The binder covered a charged surface of the protein with UniProt accession Q58102: a strand bearing glutamates and a lysine, an adjoining helical patch of basic and nonpolar side chains, and loops offering aromatic rings, aspartates and exposed backbone.

Target sequence: LMDVHVLFSGGKDSSLSAVILKKLGYNPHLITINFGVIPSYKLAEETAKILGFKHKVITLDRKIVEKAADMIIEHKYPGPAIQYVHKTVLEILADEYSILADGTRRDDRVPKLSYSEIQSLEMRKNIQYITPLMGFGYKTLRHLASEFFILEEIKSGTKLSSDYEAEIRHILKERGESPEKYFPEHKQTRVVGLKKEI

Starting antibody Fv: VH: EVQLVESGGGLVKPGGSLRLSCAASGFTFSDYYMSWVRQTPEKRLEWVAYISTSGSTIYFPDSVQGRFTISRDNAKNSLYLQMNSLRAEDTAVYYCAREPWYDSEYFDYWGQGTTVTVSS VL: DIVMTQTPLSLSVTPGQPASISCKSSQSLLHYQGRTYLNWYLQKPGQSPQLLIYEVSNRFSGVPDRFSGSGSGTDFTLKISRVEAEDVGVYYCMQSIQLPYTFGGGTKVEIK

All structures and binding outcomes here were computed, not measured. Binder residues are marked HC (heavy chain) or LC (light chain) and numbered sequentially along each chain; unmarked residues are the target's. Each variant was made from the incumbent, the best design up to that point.

The first variant paired HC S52K with HC E99Q and probably came out behind in the prediction. HC Ser52 had hydrogen-bonded to Glu152, while HC Glu99 had formed a salt bridge with Lys187 close to the like-charged Glu153. Neither replacement could be placed reliably, but losing the bridge may have cost more than easing the repulsion gained.

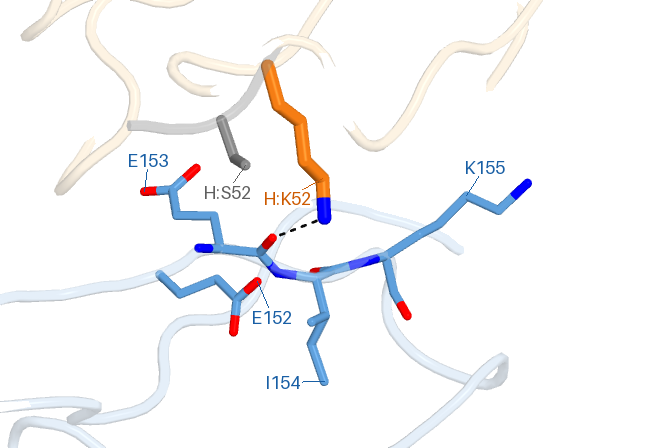
HC S52K, with the old side chain in gray, the new one in orange, and target residues Glu152, Glu153, Ile154 and Lys155 in blue. These views use one predicted model apiece and draw its polar contacts as dashes; the description keeps to bonds found in a majority of the models.

HC S54T with LC R35K and L99M was inferior by the score. HC Ser54 had hydrogen-bonded to Glu152, and LC Arg35 had sat near the positive Arg105. LC Leu99 had rested against Lys187 and shared a backbone hydrogen bond with Glu185. All were conservative swaps, and without a dependable model of the new residues the decline went unexplained.

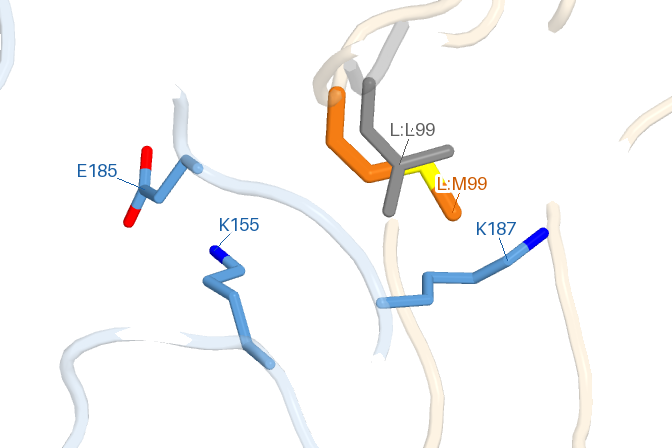
LC L99M with the target's Lys155, Glu185 and Lys187.

Combining LC R35K, S96G and Q98H was expected to reduce affinity. LC Ser96 had only grazed His186, whereas LC Gln98 had lain against Glu185. The new arrangement was uncertain. Lysine kept the positive charge that had been near Arg105, and glycine may have loosened the third light-chain loop, but no single swap could be blamed.

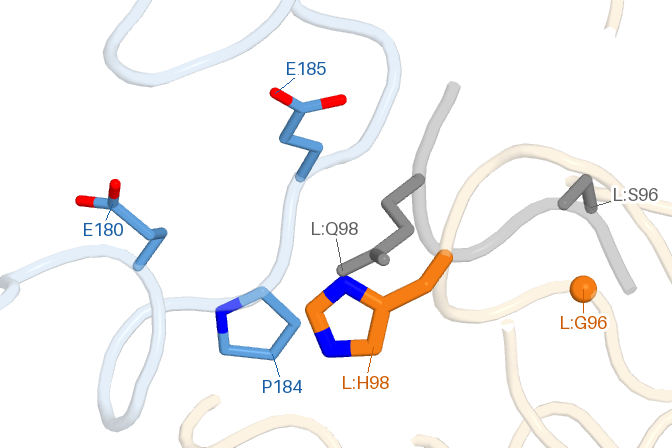
LC Q98H and S96G, shown with Glu180, Pro184 and Glu185.

HC S104E together with LC Q33R came out ahead in the prediction and became the incumbent. HC Ser104 had lacked a steady partner; glutamate lay against Tyr138, hydrogen-bonded to it and formed a salt bridge with Arg142. LC Arg33 kept the glutamine's backbone bond to Arg109, added one to Val110 and paired with Asp108. Each longer side chain thus reached an opposite charge, which plausibly outweighed losses such as the bond from HC Thr53 to the Leu151 backbone.

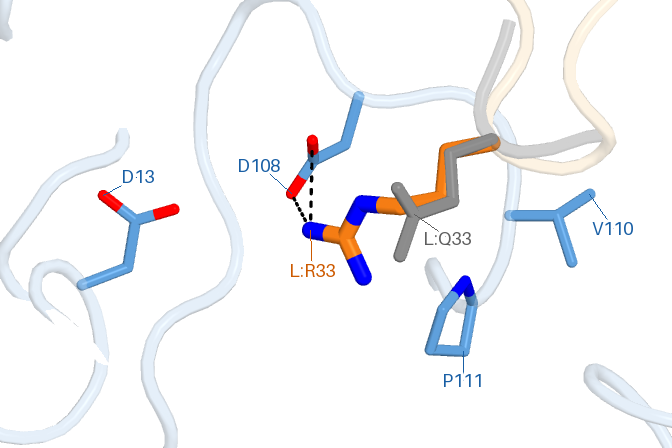
LC Q33R with Asp13, Asp108, Val110 and Pro111.

A variant carrying HC T57N, Y59L and W101L plus LC I97V was about level by the score and was not kept. HC Asn57 retained the bond to the Glu153 backbone and picked up one to the Lys155 backbone, which HC Leu59, lacking tyrosine's hydroxyl, could no longer make. HC Trp101 had spanned Arg142, Ala145, Ser146 and Leu151, but the smaller leucine reached only Leu151. LC Val97 preserved the contacts with Pro184 and His186. Gains along the strand may have offset the reduced coverage of the helix.

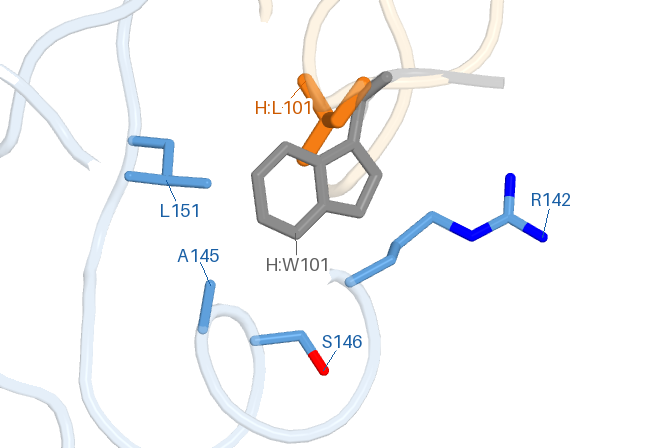
HC W101L with Arg142, Ala145, Ser146 and Leu151.

With HC Y102Q and D103E and LC H31S, S96N and L99N, the design was expected to be a far weaker binder. HC Tyr102 had nestled among Lys12, Leu141, Arg142 and Ala145 while hydrogen-bonding to Asp13, and HC Asp103 had paired with Lys12 and Arg105. LC His31 and, marginally, LC Ser96 had touched His186, and LC Leu99 had leaned on Lys155 and Lys187. The replacements had no trustworthy placement. Trading several ring or nonpolar side chains for polar ones probably stripped packing from both chains, though the individual costs were unknown.

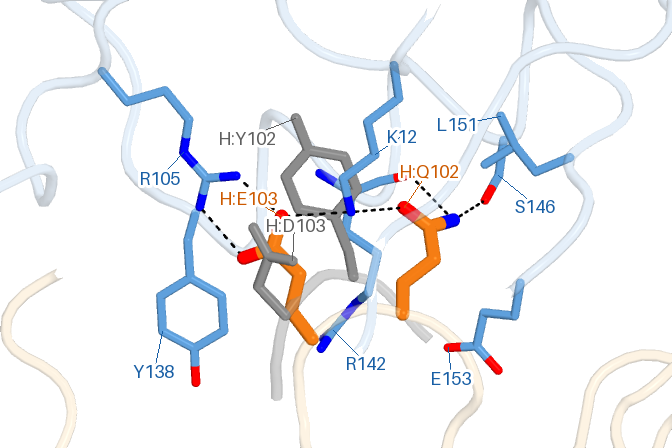
HC Y102Q and D103E among target residues including Lys12, Arg105, Tyr138 and Arg142.

The lone reversion LC R33Q was probably inferior by the score, so arginine stayed. Glutamine held the backbone bond to Arg109 but gave up the Val110 bond and the Asp108 salt bridge. This tentatively suggested that a positive charge near Asp108 was useful.

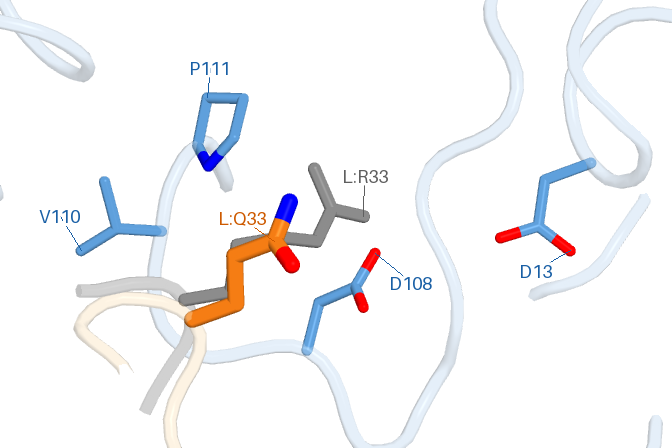
LC R33Q with Asp13, Asp108, Val110 and Pro111.

LC R33Q, now accompanied by LC E55K and HC S35N, Y50W and S54R, was expected to enhance affinity, and the whole set was carried forward. HC Trp50 exchanged tyrosine's hydrogen bond to Glu153 for the contact of a broader ring with Glu153 and Lys187. HC Arg54 reached Ile150, where serine had merely brushed Glu152. Neither HC position 35 nor LC position 55 touched the target steadily, before or after.

LC Gln33 lost its predecessor's bridge to Asp108 but kept the backbone bonds, and LC Arg35 took over the bridge, perhaps making the reversion affordable. HC Glu104 lost its polar links to Tyr138 and Arg142. Better packing along the strand was a plausible source of the gain, but no swap was isolated.

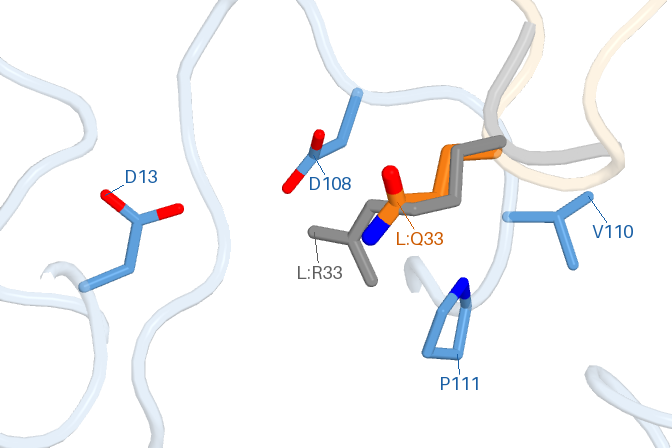
LC R33Q in this combination, drawn with Asp13, Asp108, Val110 and Pro111.

HC Y102F plus LC Q27K came out behind in the prediction. Phenylalanine occupied much the same site among Lys12, Arg105, Leu141 and Arg142, but had no hydroxyl to offer Asp13. LC Lys27 just skimmed Glu180 and Pro184, where glutamine had made no lasting contact. The missing hydrogen bond was the likelier cause, although the pairing left that unproven.

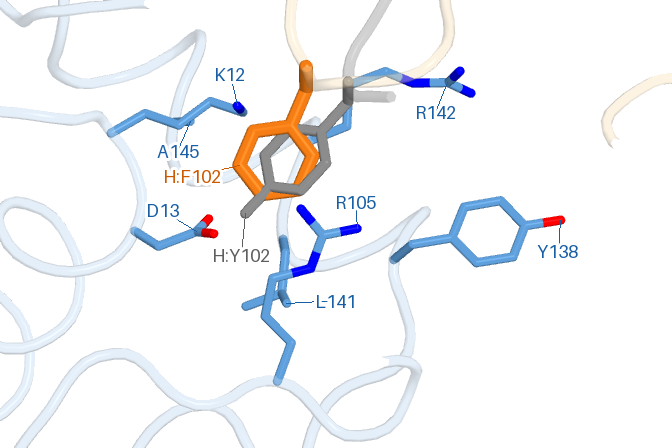
HC Y102F with Lys12, Asp13, Arg105, Tyr138, Leu141, Arg142 and Ala145.

The swaps HC N35S and T57N were expected to give a weaker binder. HC Asn57 kept the bond to the Glu153 backbone but lost threonine's packing on that residue, and did not regain the Lys155 bond it had made earlier. Its value therefore seemed to depend on its neighbors. HC position 35 had no steady target contact in either form, so any effect there was presumably indirect.

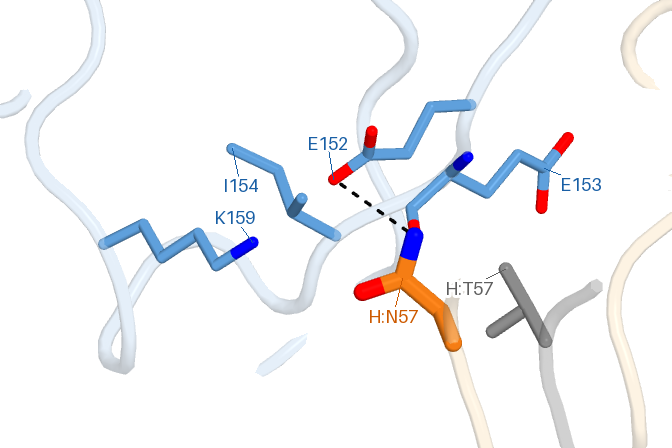
HC T57N with Glu152, Glu153, Ile154 and Lys159.

On its own, LC L30F was expected to reduce affinity. Leucine and phenylalanine both lay against Tyr77, so the ring found no new partner. Nearby, LC Gln33 lost its backbone bond to Val110, hinting that the extra bulk shifted the loop. Contacts were also gained elsewhere, however, leaving the explanation incomplete.

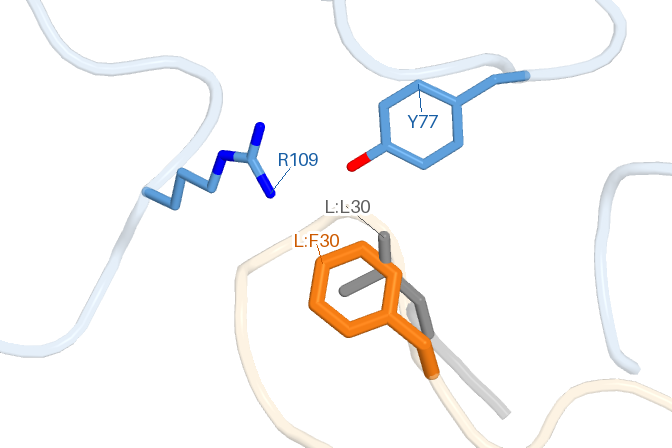
LC L30F with Tyr77 and Arg109.

HC S52N and D103E with LC Q27K proved superior by the score and formed the new incumbent. HC Asn52 hydrogen-bonded to and rested on Glu153, which serine had scarcely reached. HC Glu103 kept the salt bridges to Lys12 and Arg105, added packing against Lys12 and shed aspartate's close approach to Asp13. The extra methylene apparently let the acid serve the basic residues while avoiding the acidic one. LC Lys27 gained a hydrogen bond to the Glu180 backbone. Credit belonged to the set, particularly as HC D103E and LC Q27K had each appeared in a losing variant that also removed HC Tyr102.

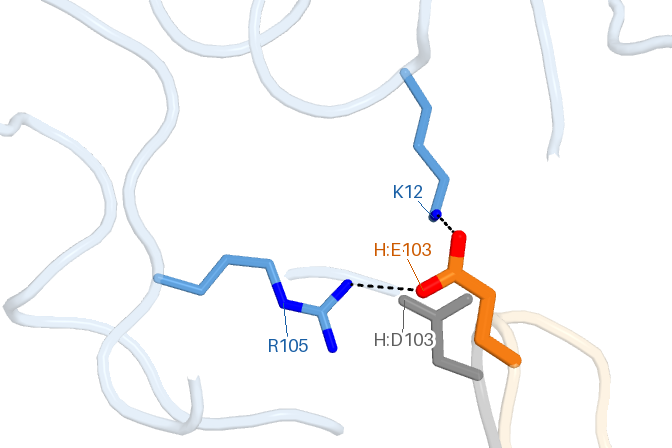
HC D103E with Lys12 and Arg105.

HC E104I left predicted affinity essentially unchanged and was not adopted. In the incumbent, the glutamate simply lay against Tyr138, and isoleucine did likewise. In this setting the position appeared to need contact with the ring more than a charge.

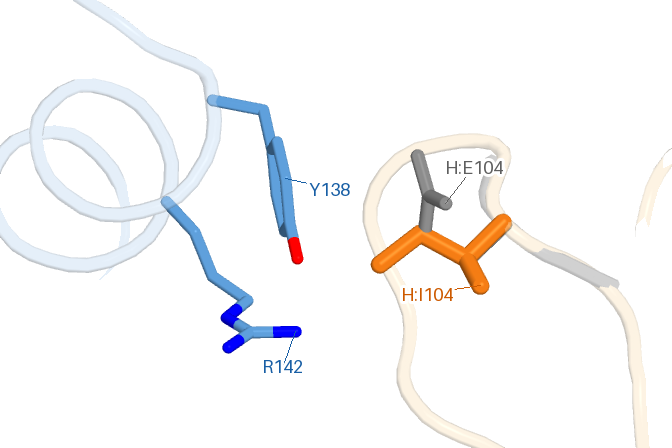
HC E104I with Tyr138 and Arg142.

LC R35Y roughly tied in the prediction, and the incumbent stood. Arginine had formed salt bridges with Asp107 and Asp108 at the price of sitting near Arg105. Tyrosine kept the bond to the Asp107 backbone and hydrogen-bonded to Asp108. Removing attraction and repulsion together may have left little net change.

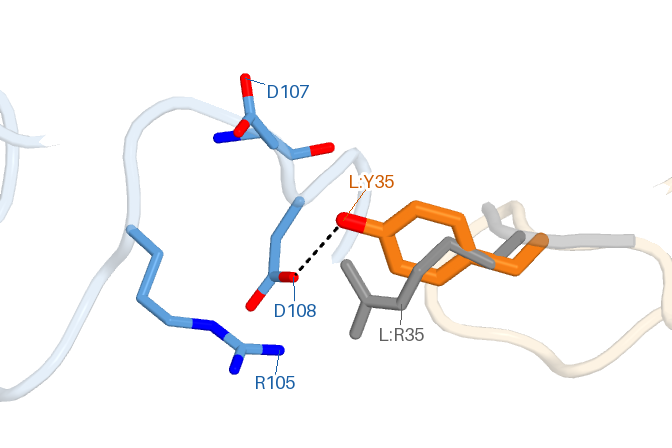
LC R35Y with Arg105, Asp107 and Asp108.

The best design overall carried HC S35N, Y50W, S52N, S54R, D103E and S104E, with LC Q27K and E55K. It came out far ahead of the start in the prediction, and its interface was modelled with moderate confidence.

Final sequence: VH: EVQLVESGGGLVKPGGSLRLSCAASGFTFSDYYMNWVRQTPEKRLEWVAWINTRGSTIYFPDSVQGRFTISRDNAKNSLYLQMNSLRAEDTAVYYCAREPWYEEEYFDYWGQGTTVTVSS VL: DIVMTQTPLSLSVTPGQPASISCKSSKSLLHYQGRTYLNWYLQKPGQSPQLLIYKVSNRFSGVPDRFSGSGSGTDFTLKISRVEAEDVGVYYCMQSIQLPYTFGGGTKVEIK

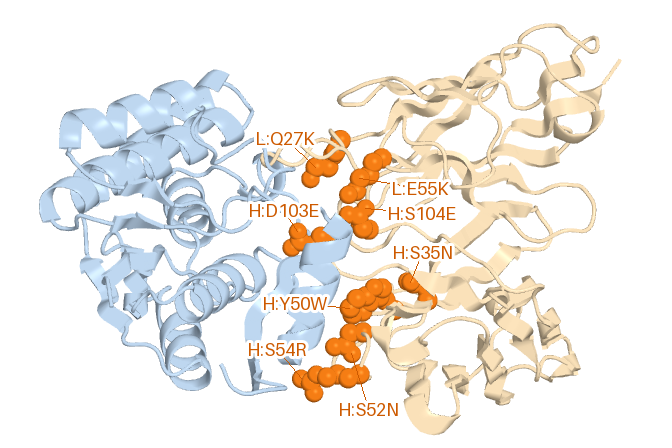
The whole final complex, with the target in pale blue, the binder in pale orange and side chains that differ from the start as orange spheres.

The predictions favored a third heavy-chain loop that covered the helical patch and matched the surrounding charges: HC Tyr102 with its hydroxyl on Asp13, HC Glu103 reaching Lys12 and Arg105, and HC Glu99 paired with Lys187. HC Trp101 gave broad coverage, though leucine was tolerated in one combination, and HC position 104 accepted either glutamate or isoleucine against Tyr138. Along the strand from Ile150 to Glu153, the preferred designs combined a large ring at HC 50 with longer hydrogen-bond donors at HC 52 and 54, all introduced within groups of swaps.

On the light chain, the predictions favored a positive or hydrogen-bonding partner for Asp108 at LC 33 or 35, and leucine over phenylalanine at LC 30. The best design also retained LC Tyr32 among Tyr77, Pro78, Ile82 and Phe183, LC His31 against His186, and LC Leu99 against Lys155 and Lys187. The changes to avoid, as far as grouped swaps could show, were removing the HC Tyr102 hydroxyl, probably neutralizing HC Glu99, and above all replacing several packing residues with polar ones at once.